Scientist: An arginine juts from a helix of our target, an NYN domain-containing protein from Gammaproteobacteria, toward a helical minibinder.

The target sequence is MNEPMIVLIDGENLILRFQEMLAEGRKIKPDVIYVKDRYLWCPNIFGAIYNLLRVSYYTTVVGDADAIEQLSNEIAKLRYTCKADVNLKLKGSLNPHIYKKEHHRHKNKSVDINITIDALRHTYNKSVRRVYLMSGGGDYIPLIQEIMRHGVSVKVGAFSSGCNNELKYIADDFRYLDDKYFELNDKASSS

The starting binder is MKLTPKELDEMIDEGKKKINEINIKADKEGDDDYDDEEIKKLMKGVLKALRMLAKLNEEEKKKLN

Predicted complex (target, then binder):
Amino acid sequence: MNEPMIVLIDGENLILRFQEMLAEGRKIKPDVIYVKDRYLWCPNIFGAIYNLLRVSYYTTVVGDADAIEQLSNEIAKLRYTCKADVNLKLKGSLNPHIYKKEHHRHKNKSVDINITIDALRHTYNKSVRRVYLMSGGGDYIPLIQEIMRHGVSVKVGAFSSGCNNELKYIADDFRYLDDKYFELNDKASSS
Amino acid sequence: MKLTPKELDEMIDEGKKKINEINIKADKEGDDDYDDEEIKKLMKGVLKALRMLAKLNEEEKKKLN
């Protein structure tokens, strides 16, 4: 069964929650690509995905058109791999979606809204059978319900920090991202 | 007279652009209470265009089968 899937990554939610967990003392796995306040990626985040159409990364940048272009180019160089079969790996690059932001700390709804529009575009056109949303934000709950109402399955991946509890029960599948980005929470330090 | 799939895609993309411009303006003015009604109106138009595009694409698939 080769069911088409897309991945929609809320880069603002992920980097915010990742940085909270860093501040709590978690240790980053060596394969994680992290630039403070800019982007976060784990190239080996995916296991077996038999028909992965696209991995789209949504975030903001403070600046002008040159800043948008520069961040787009950086994110477009980020790679993923997944297992399509026992002996087959697929590779690809992230598809950047970068929106202008006037102030670093101001709330900006462009990421949430554009993820919503893009997810519904695929859902209504029946171009995918699965959506993988990477965010712990509760504002996506109505979107998840609408996607599922149209017969498209929804997987959610989120960091445990700040994750809305309803996401774990609303979506068809839910996974914490913690173990993909952070070493096991092992407090072997001495005082 | 009849909107093409390409024209509907352009309408969806233009709606996204207008929404993003409103979000940028709200950021610049520091307005946490900016008018969600204009965003809701634009979203309604985008969703309508999405449904029209889906119907046209479904009709095209039937012609190929």

Colleague: That is Arg121. Residues numbered 99 and above here are the target's, and lower ones the binder's. Every complex is a model, so every outcome is predicted rather than measured.

Scientist: The first step puts valine in place of Ile19, phenylalanine in place of Asn20, aspartate in place of Ile24 and tyrosine in place of Ala54. The originals touch, respectively, Ile113; Tyr99, Ser110 and Asn114; Lys100 and Glu102; and Tyr124 and Asn125. What happens?

Colleague: Predicted affinity falls sharply, and no reliable pose emerges. The new rings may crowd the interface, but no replacement can be blamed individually.

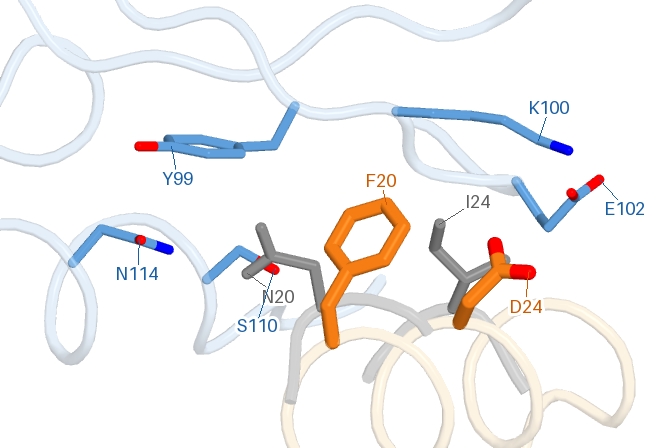
Phe20 and Asp24 near Tyr99, Lys100 and Glu102, with old side chains gray, new ones orange and target residues blue. Dashes in these pictures mark polar contacts in a single prediction; a bond that most other predictions lack is treated as absent in the text.

Scientist: Next come leucine in place of Ile19, tryptophan in place of Asp27, aspartate in place of Leu47 and proline in place of Arg51. Asp27 meets Glu102, Leu47 grazes Leu120 and Tyr124, and Arg51 rests on Tyr124.

Colleague: The calculation strongly disfavors them and finds no convincing complex. A charge beside greasy Leu120 could contribute.

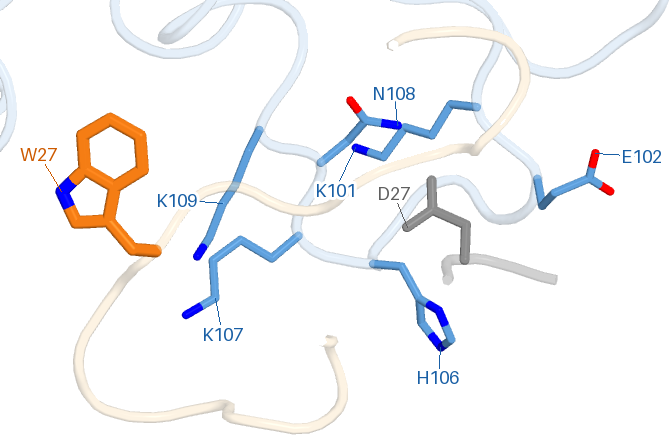
Trp27, laid onto the earlier pose, near Glu102 and His106.

Scientist: What about aspartate in place of Asn23, which touches Lys109 and hydrogen-bonds to Ser110, with glycine in place of Ala54, beside Tyr124 and Asn125?

Colleague: That pair far outperforms the start in silico and becomes the running best. Asp23 hydrogen-bonds to His106, Asn108, Ser110 and the Lys109 backbone, while Asp27 gains bonds to His103. A carboxylate probably suits this pocket of donors, though Gly54, now scarcely in contact, may share the credit.

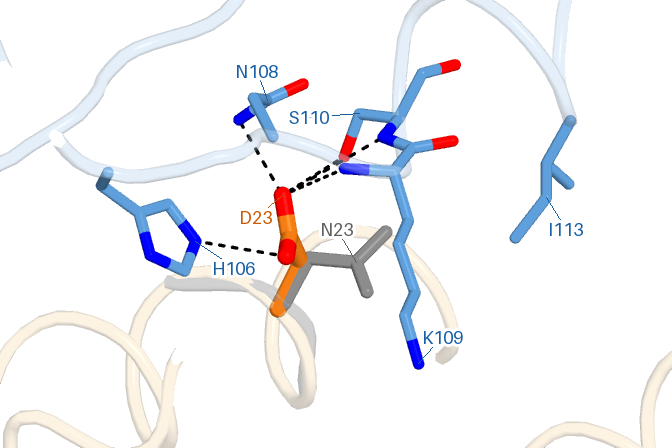
Asp23 among His106, Asn108, Lys109 and Ser110.

Scientist: Now take glutamate in place of Lys16 and leucine in place of Ile19. The lysine lies against Asn114 and Ile117 and pairs with Asp118, close to the like-charged Arg121.

Colleague: Predicted affinity drops steeply. Leu19 still meets Ile113. Glu16 pairs with Arg121 but sits near negative Asp118, and Asp13 loses its own bridge to Arg121, so the acids may compete.

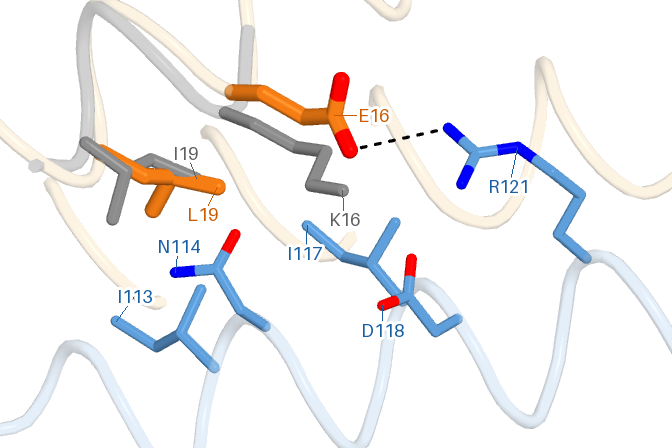
Glu16 and Leu19 facing Ile113, Ile117, Asp118 and Arg121.

Scientist: And glycine in place of Asp9, another salt-bridge partner of Arg121, with asparagine in place of Ile19, on Ile113?

Colleague: They are predicted to impair binding severely, leaving no dependable pose. Losing both a charge pair and a hydrophobic contact is a plausible cause.

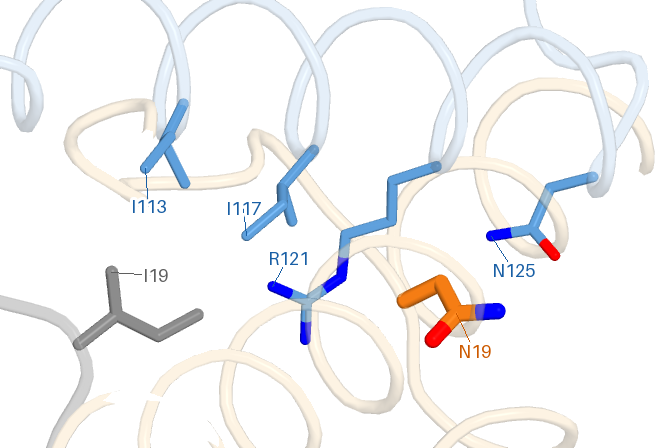
Asn19, laid onto the earlier pose, near Ile113 and Ile117.

Scientist: In the binder's loop, consider isoleucine in place of Tyr34, which leans on Lys109, and proline in place of Asp35, which has no lasting contact.

Colleague: Predicted affinity is essentially unchanged, and the running best stands. Ile34 also reaches Lys109, so the ring seems dispensable.

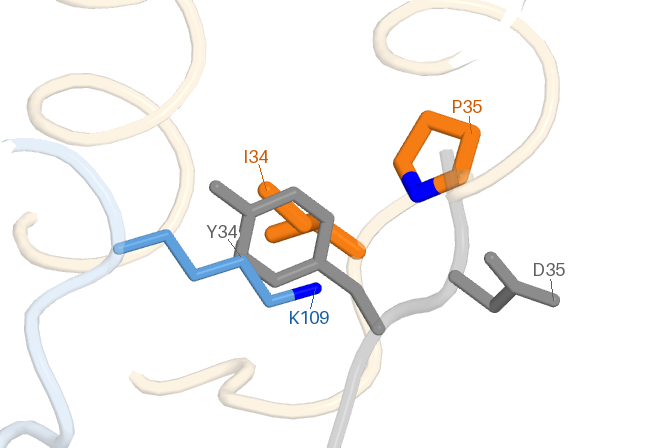
Ile34 and Pro35 with Lys109.

Scientist: What does asparagine in place of Asp9, opposite Arg121, do alone?

Colleague: It underperforms in silico. Asn9 only brushes the arginine. With size nearly preserved, the missing charge is the likely reason.

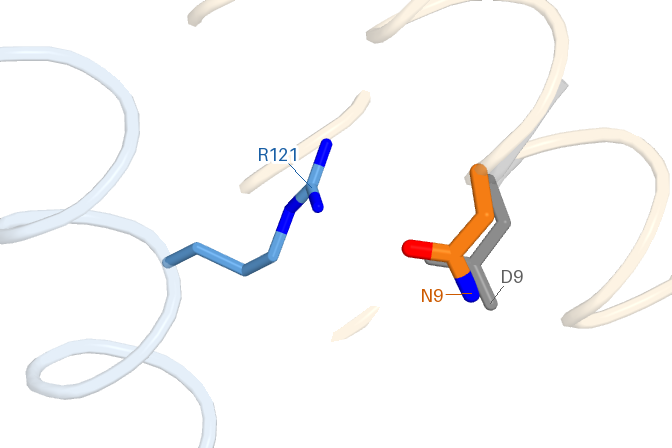
Asn9 beside Arg121.

Scientist: The next step has methionine in place of Lys16, leucine in place of Asn20, valine in place of Leu50 and phenylalanine in place of Arg51. The first two share Asn114, and the others share Tyr124.

Colleague: The set is heavily disfavored by the calculation, with no trustworthy pose. Nonpolar side chains cannot keep the bonds to Asp118, Ser110 and Asn114, which may be part of it.

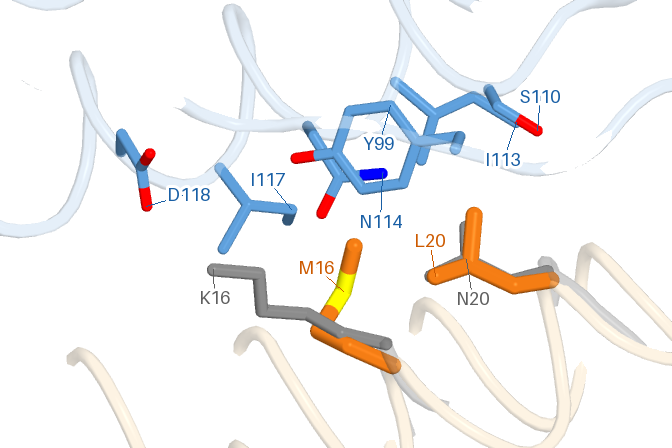
Met16 and Leu20 near Ser110, Asn114 and Asp118.

Scientist: Then arginine in place of Lys16, serine in place of Asn20, leucine in place of Ala26 and histidine in place of Leu53? The first two again face Asn114, Ala26 has no steady partner, and Leu53 skims Asn125.

Colleague: Predicted affinity plunges, and the binder finds no clear placement. Keeping position 16 positive does not protect this combination, and the cause is unresolved.

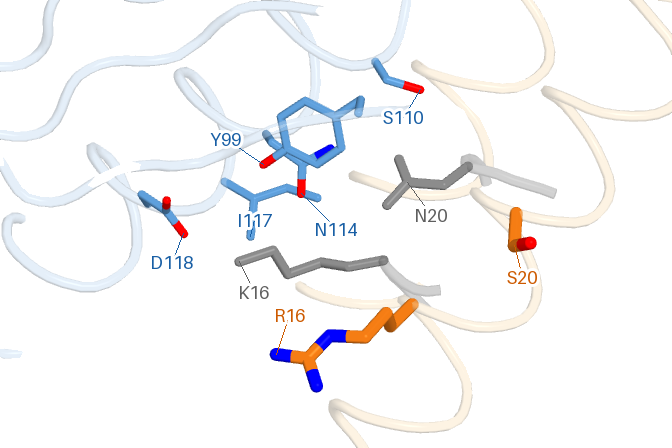
Arg16 and Ser20, laid onto the earlier pose, near Ser110, Asn114 and Asp118.

Scientist: Take threonine in place of Lys16, glutamate in place of Asp32, tryptophan in place of Tyr34 and glutamate in place of Asp35. Lys16 pairs with Asp118, Asp32 bonds to His106, Tyr34 meets Lys109, and Asp35 is free.

Colleague: This underperforms badly in silico. Without a credible pose, contacts cannot explain why.

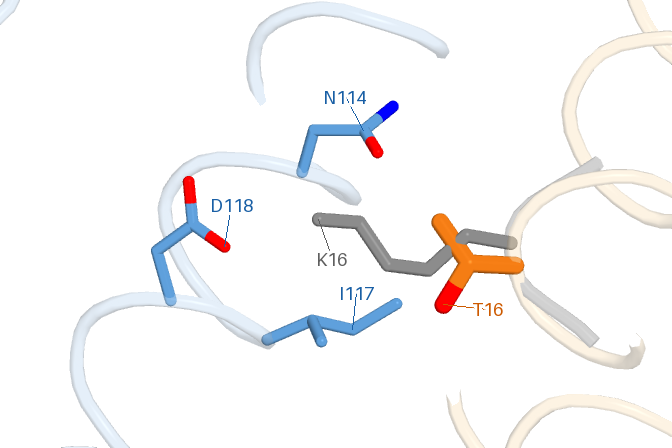
Thr16 near Asn114, Ile117 and Asp118.

Scientist: How about glutamine in place of Pro5 and aspartate in place of Glu60, neither steadily touching the target?

Colleague: Predicted affinity falls. Both stay off the interface, so the contacts offer no explanation.

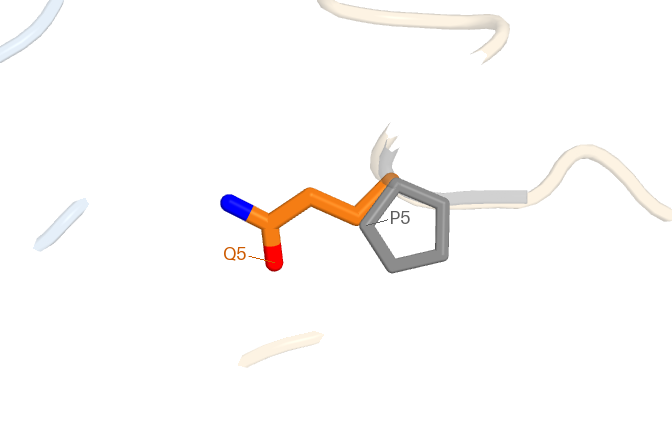
Gln5, with no target residue close enough to draw.

Scientist: Next are glycine in place of Asp27, which bonds to His103 and the Glu102 backbone, and threonine in place of Lys28, which lies on Glu102.

Colleague: The calculation disfavors them. Both hardly reach the target's loop, and Tyr34 leaves Lys109. The lost hydrogen bonds probably matter.

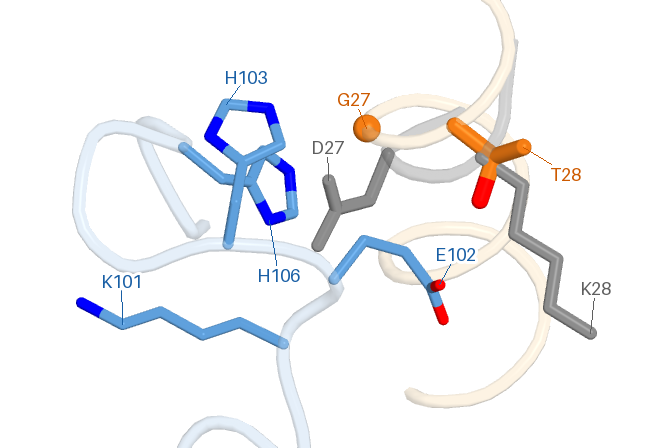
Gly27 and Thr28 near Glu102, His103 and His106.

Scientist: Suppose we have asparagine in place of Asp9, glutamate in place of Lys16, serine in place of Ala26 and leucine in place of Tyr34. The originals meet Arg121, Asp118, nothing steadily, and Lys109.

Colleague: They are predicted to impair binding greatly, and no pose is convincing. Asn9 is already costly alone, and Glu16 may add repulsion from Asp118.

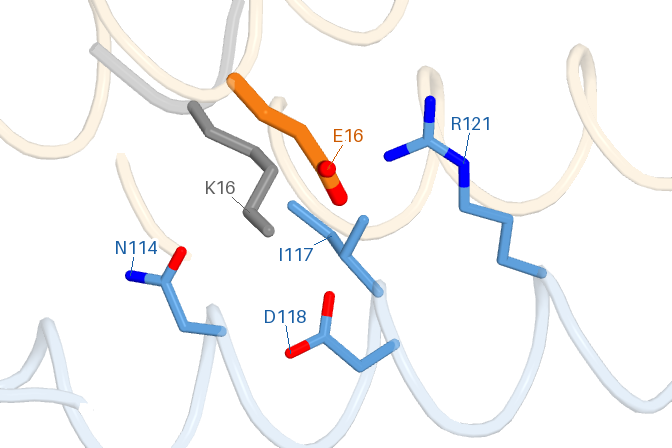
Glu16, laid onto the earlier pose, near Asp118 and Arg121.

Scientist: And arginine in place of Lys61, which just grazes Asn125 and Lys126?

Colleague: Predicted affinity rises, making this the running best. Arg61 hydrogen-bonds to the Asn125 backbone, and Leu50 gains contact with Ile117. Arginine's reach and extra donors likely help it find a carbonyl at the end of the target's helix.

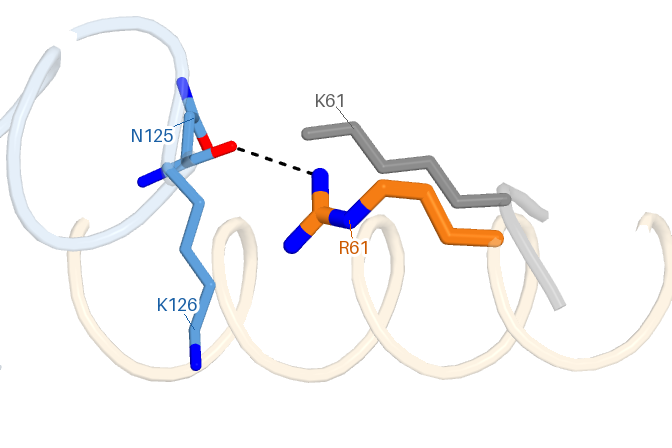
Arg61 beside Asn125 and Lys126.

Scientist: Now tryptophan in place of Ile12, phenylalanine in place of Leu50, leucine in place of Asn57 and tryptophan in place of Arg61. Ile12 and Leu50 rest against Arg121, while Asn57 and Arg61 bond to Asn125.

Colleague: The variant falls far behind in silico, with no reliable complex. Added bulk and lost polar partners for Asn125 are both suspects.

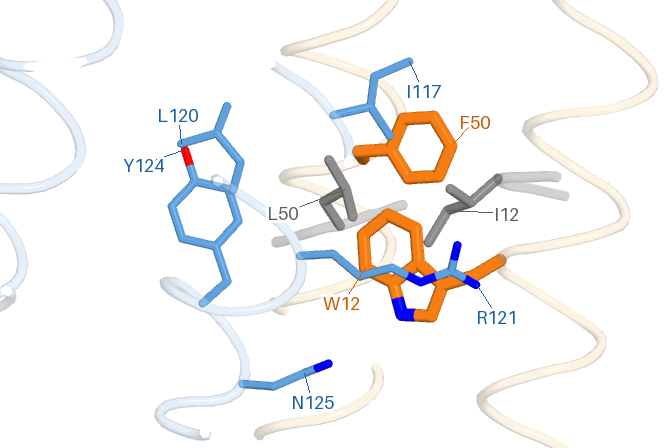
Phe50 and Trp12, laid onto the earlier pose, near Ile117, Arg121 and Tyr124.

Scientist: What of alanine in place of Lys16, histidine in place of Asn20, glutamate in place of Asp36 and proline in place of Arg51? Lys16 pairs with Asp118, Asn20 bonds to Ser110 and Asn114, Asp36 pairs with Lys109, and Arg51 meets Tyr124 and Glu146.

Colleague: The calculation favors them, and they join the running best. His20 nestles against Tyr99, Lys100 and Ser110 and bonds to the Lys100 backbone. Ala16 makes little contact, Glu36 nothing steady, and Pro51 keeps Tyr124. Three salt bridges go, while Glu58 gains one with Lys126. His20's fit or less positive charge near Arg121 may compensate, but neither is isolated. Evidently Lys16 is replaceable, and Pro51 need not explain the earlier loss.

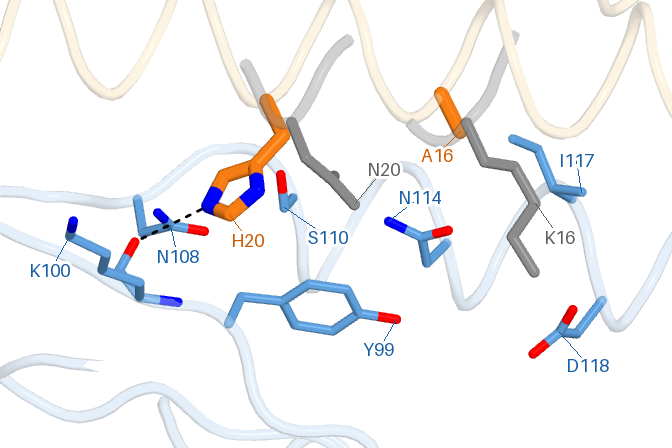
His20 and Ala16 near Tyr99, Lys100, Asn114 and Ile117.

Scientist: And isoleucine in place of Asn57, which touches and hydrogen-bonds to Asn125?

Colleague: Predicted affinity falls a long way. Ile57 keeps the contact but cannot make the bond. Arg61 also loses a bond to Asn125, and Glu58 its bridge to Lys126, suggesting that Asn57 supports a polar network.

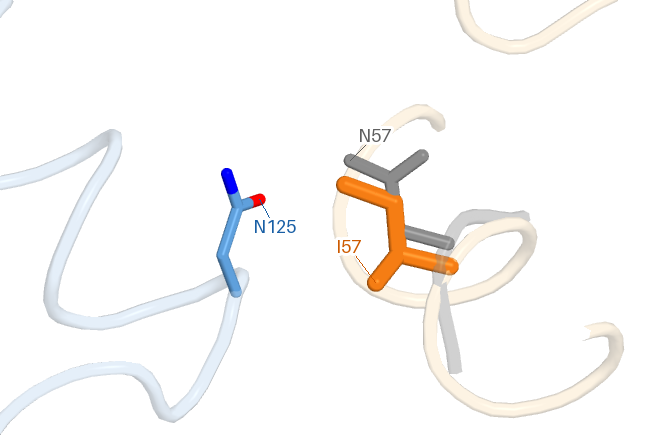
Ile57 against Asn125.

Scientist: Which design is best overall?

Colleague: The one carrying Ala16, His20, Asp23, Glu36, Pro51, Gly54 and Arg61, which far outperforms the start in silico and has a confidently modelled interface.

Its sequence is MKLTPKELDEMIDEGAKKIHEIDIKADKEGDDDYDEEEIKKLMKGVLKALPMLGKLNEEERKKLN

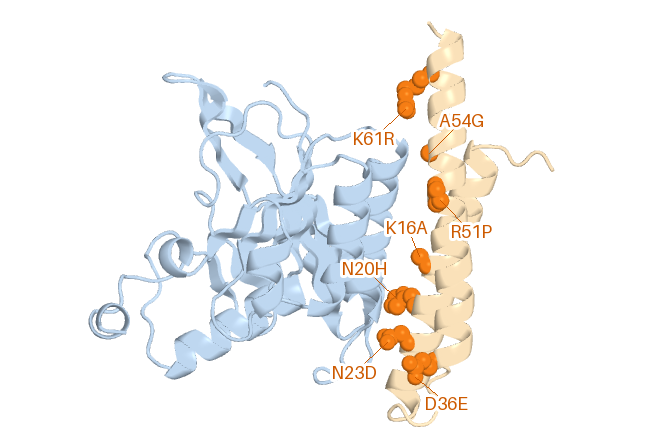
The final complex, target pale blue and binder pale orange, with side chains differing from the start as orange spheres.

Scientist: So what does this target want?

Colleague: The predictions favor a hydrophobic middle with polar anchors around it. Ile19, Met43, Val46 and Leu50 cover the strip formed by Ile113, Ile117, Leu120 and Tyr124. Acids at 9 and 13 hold Arg121, Asp23 and Asp27 bond to the stretch from Glu102 to Lys109, and His20 meets the adjoining strand. Asn57 and Arg61 supply hydrogen bonds to Asn125.

Single replacements argue against neutralizing Asp9 or making position 57 hydrophobic. Combined ones suggest, less firmly, avoiding an acid at 16, changes to Ile19, trimming Asp27 and Lys28, and bulky rings in the middle.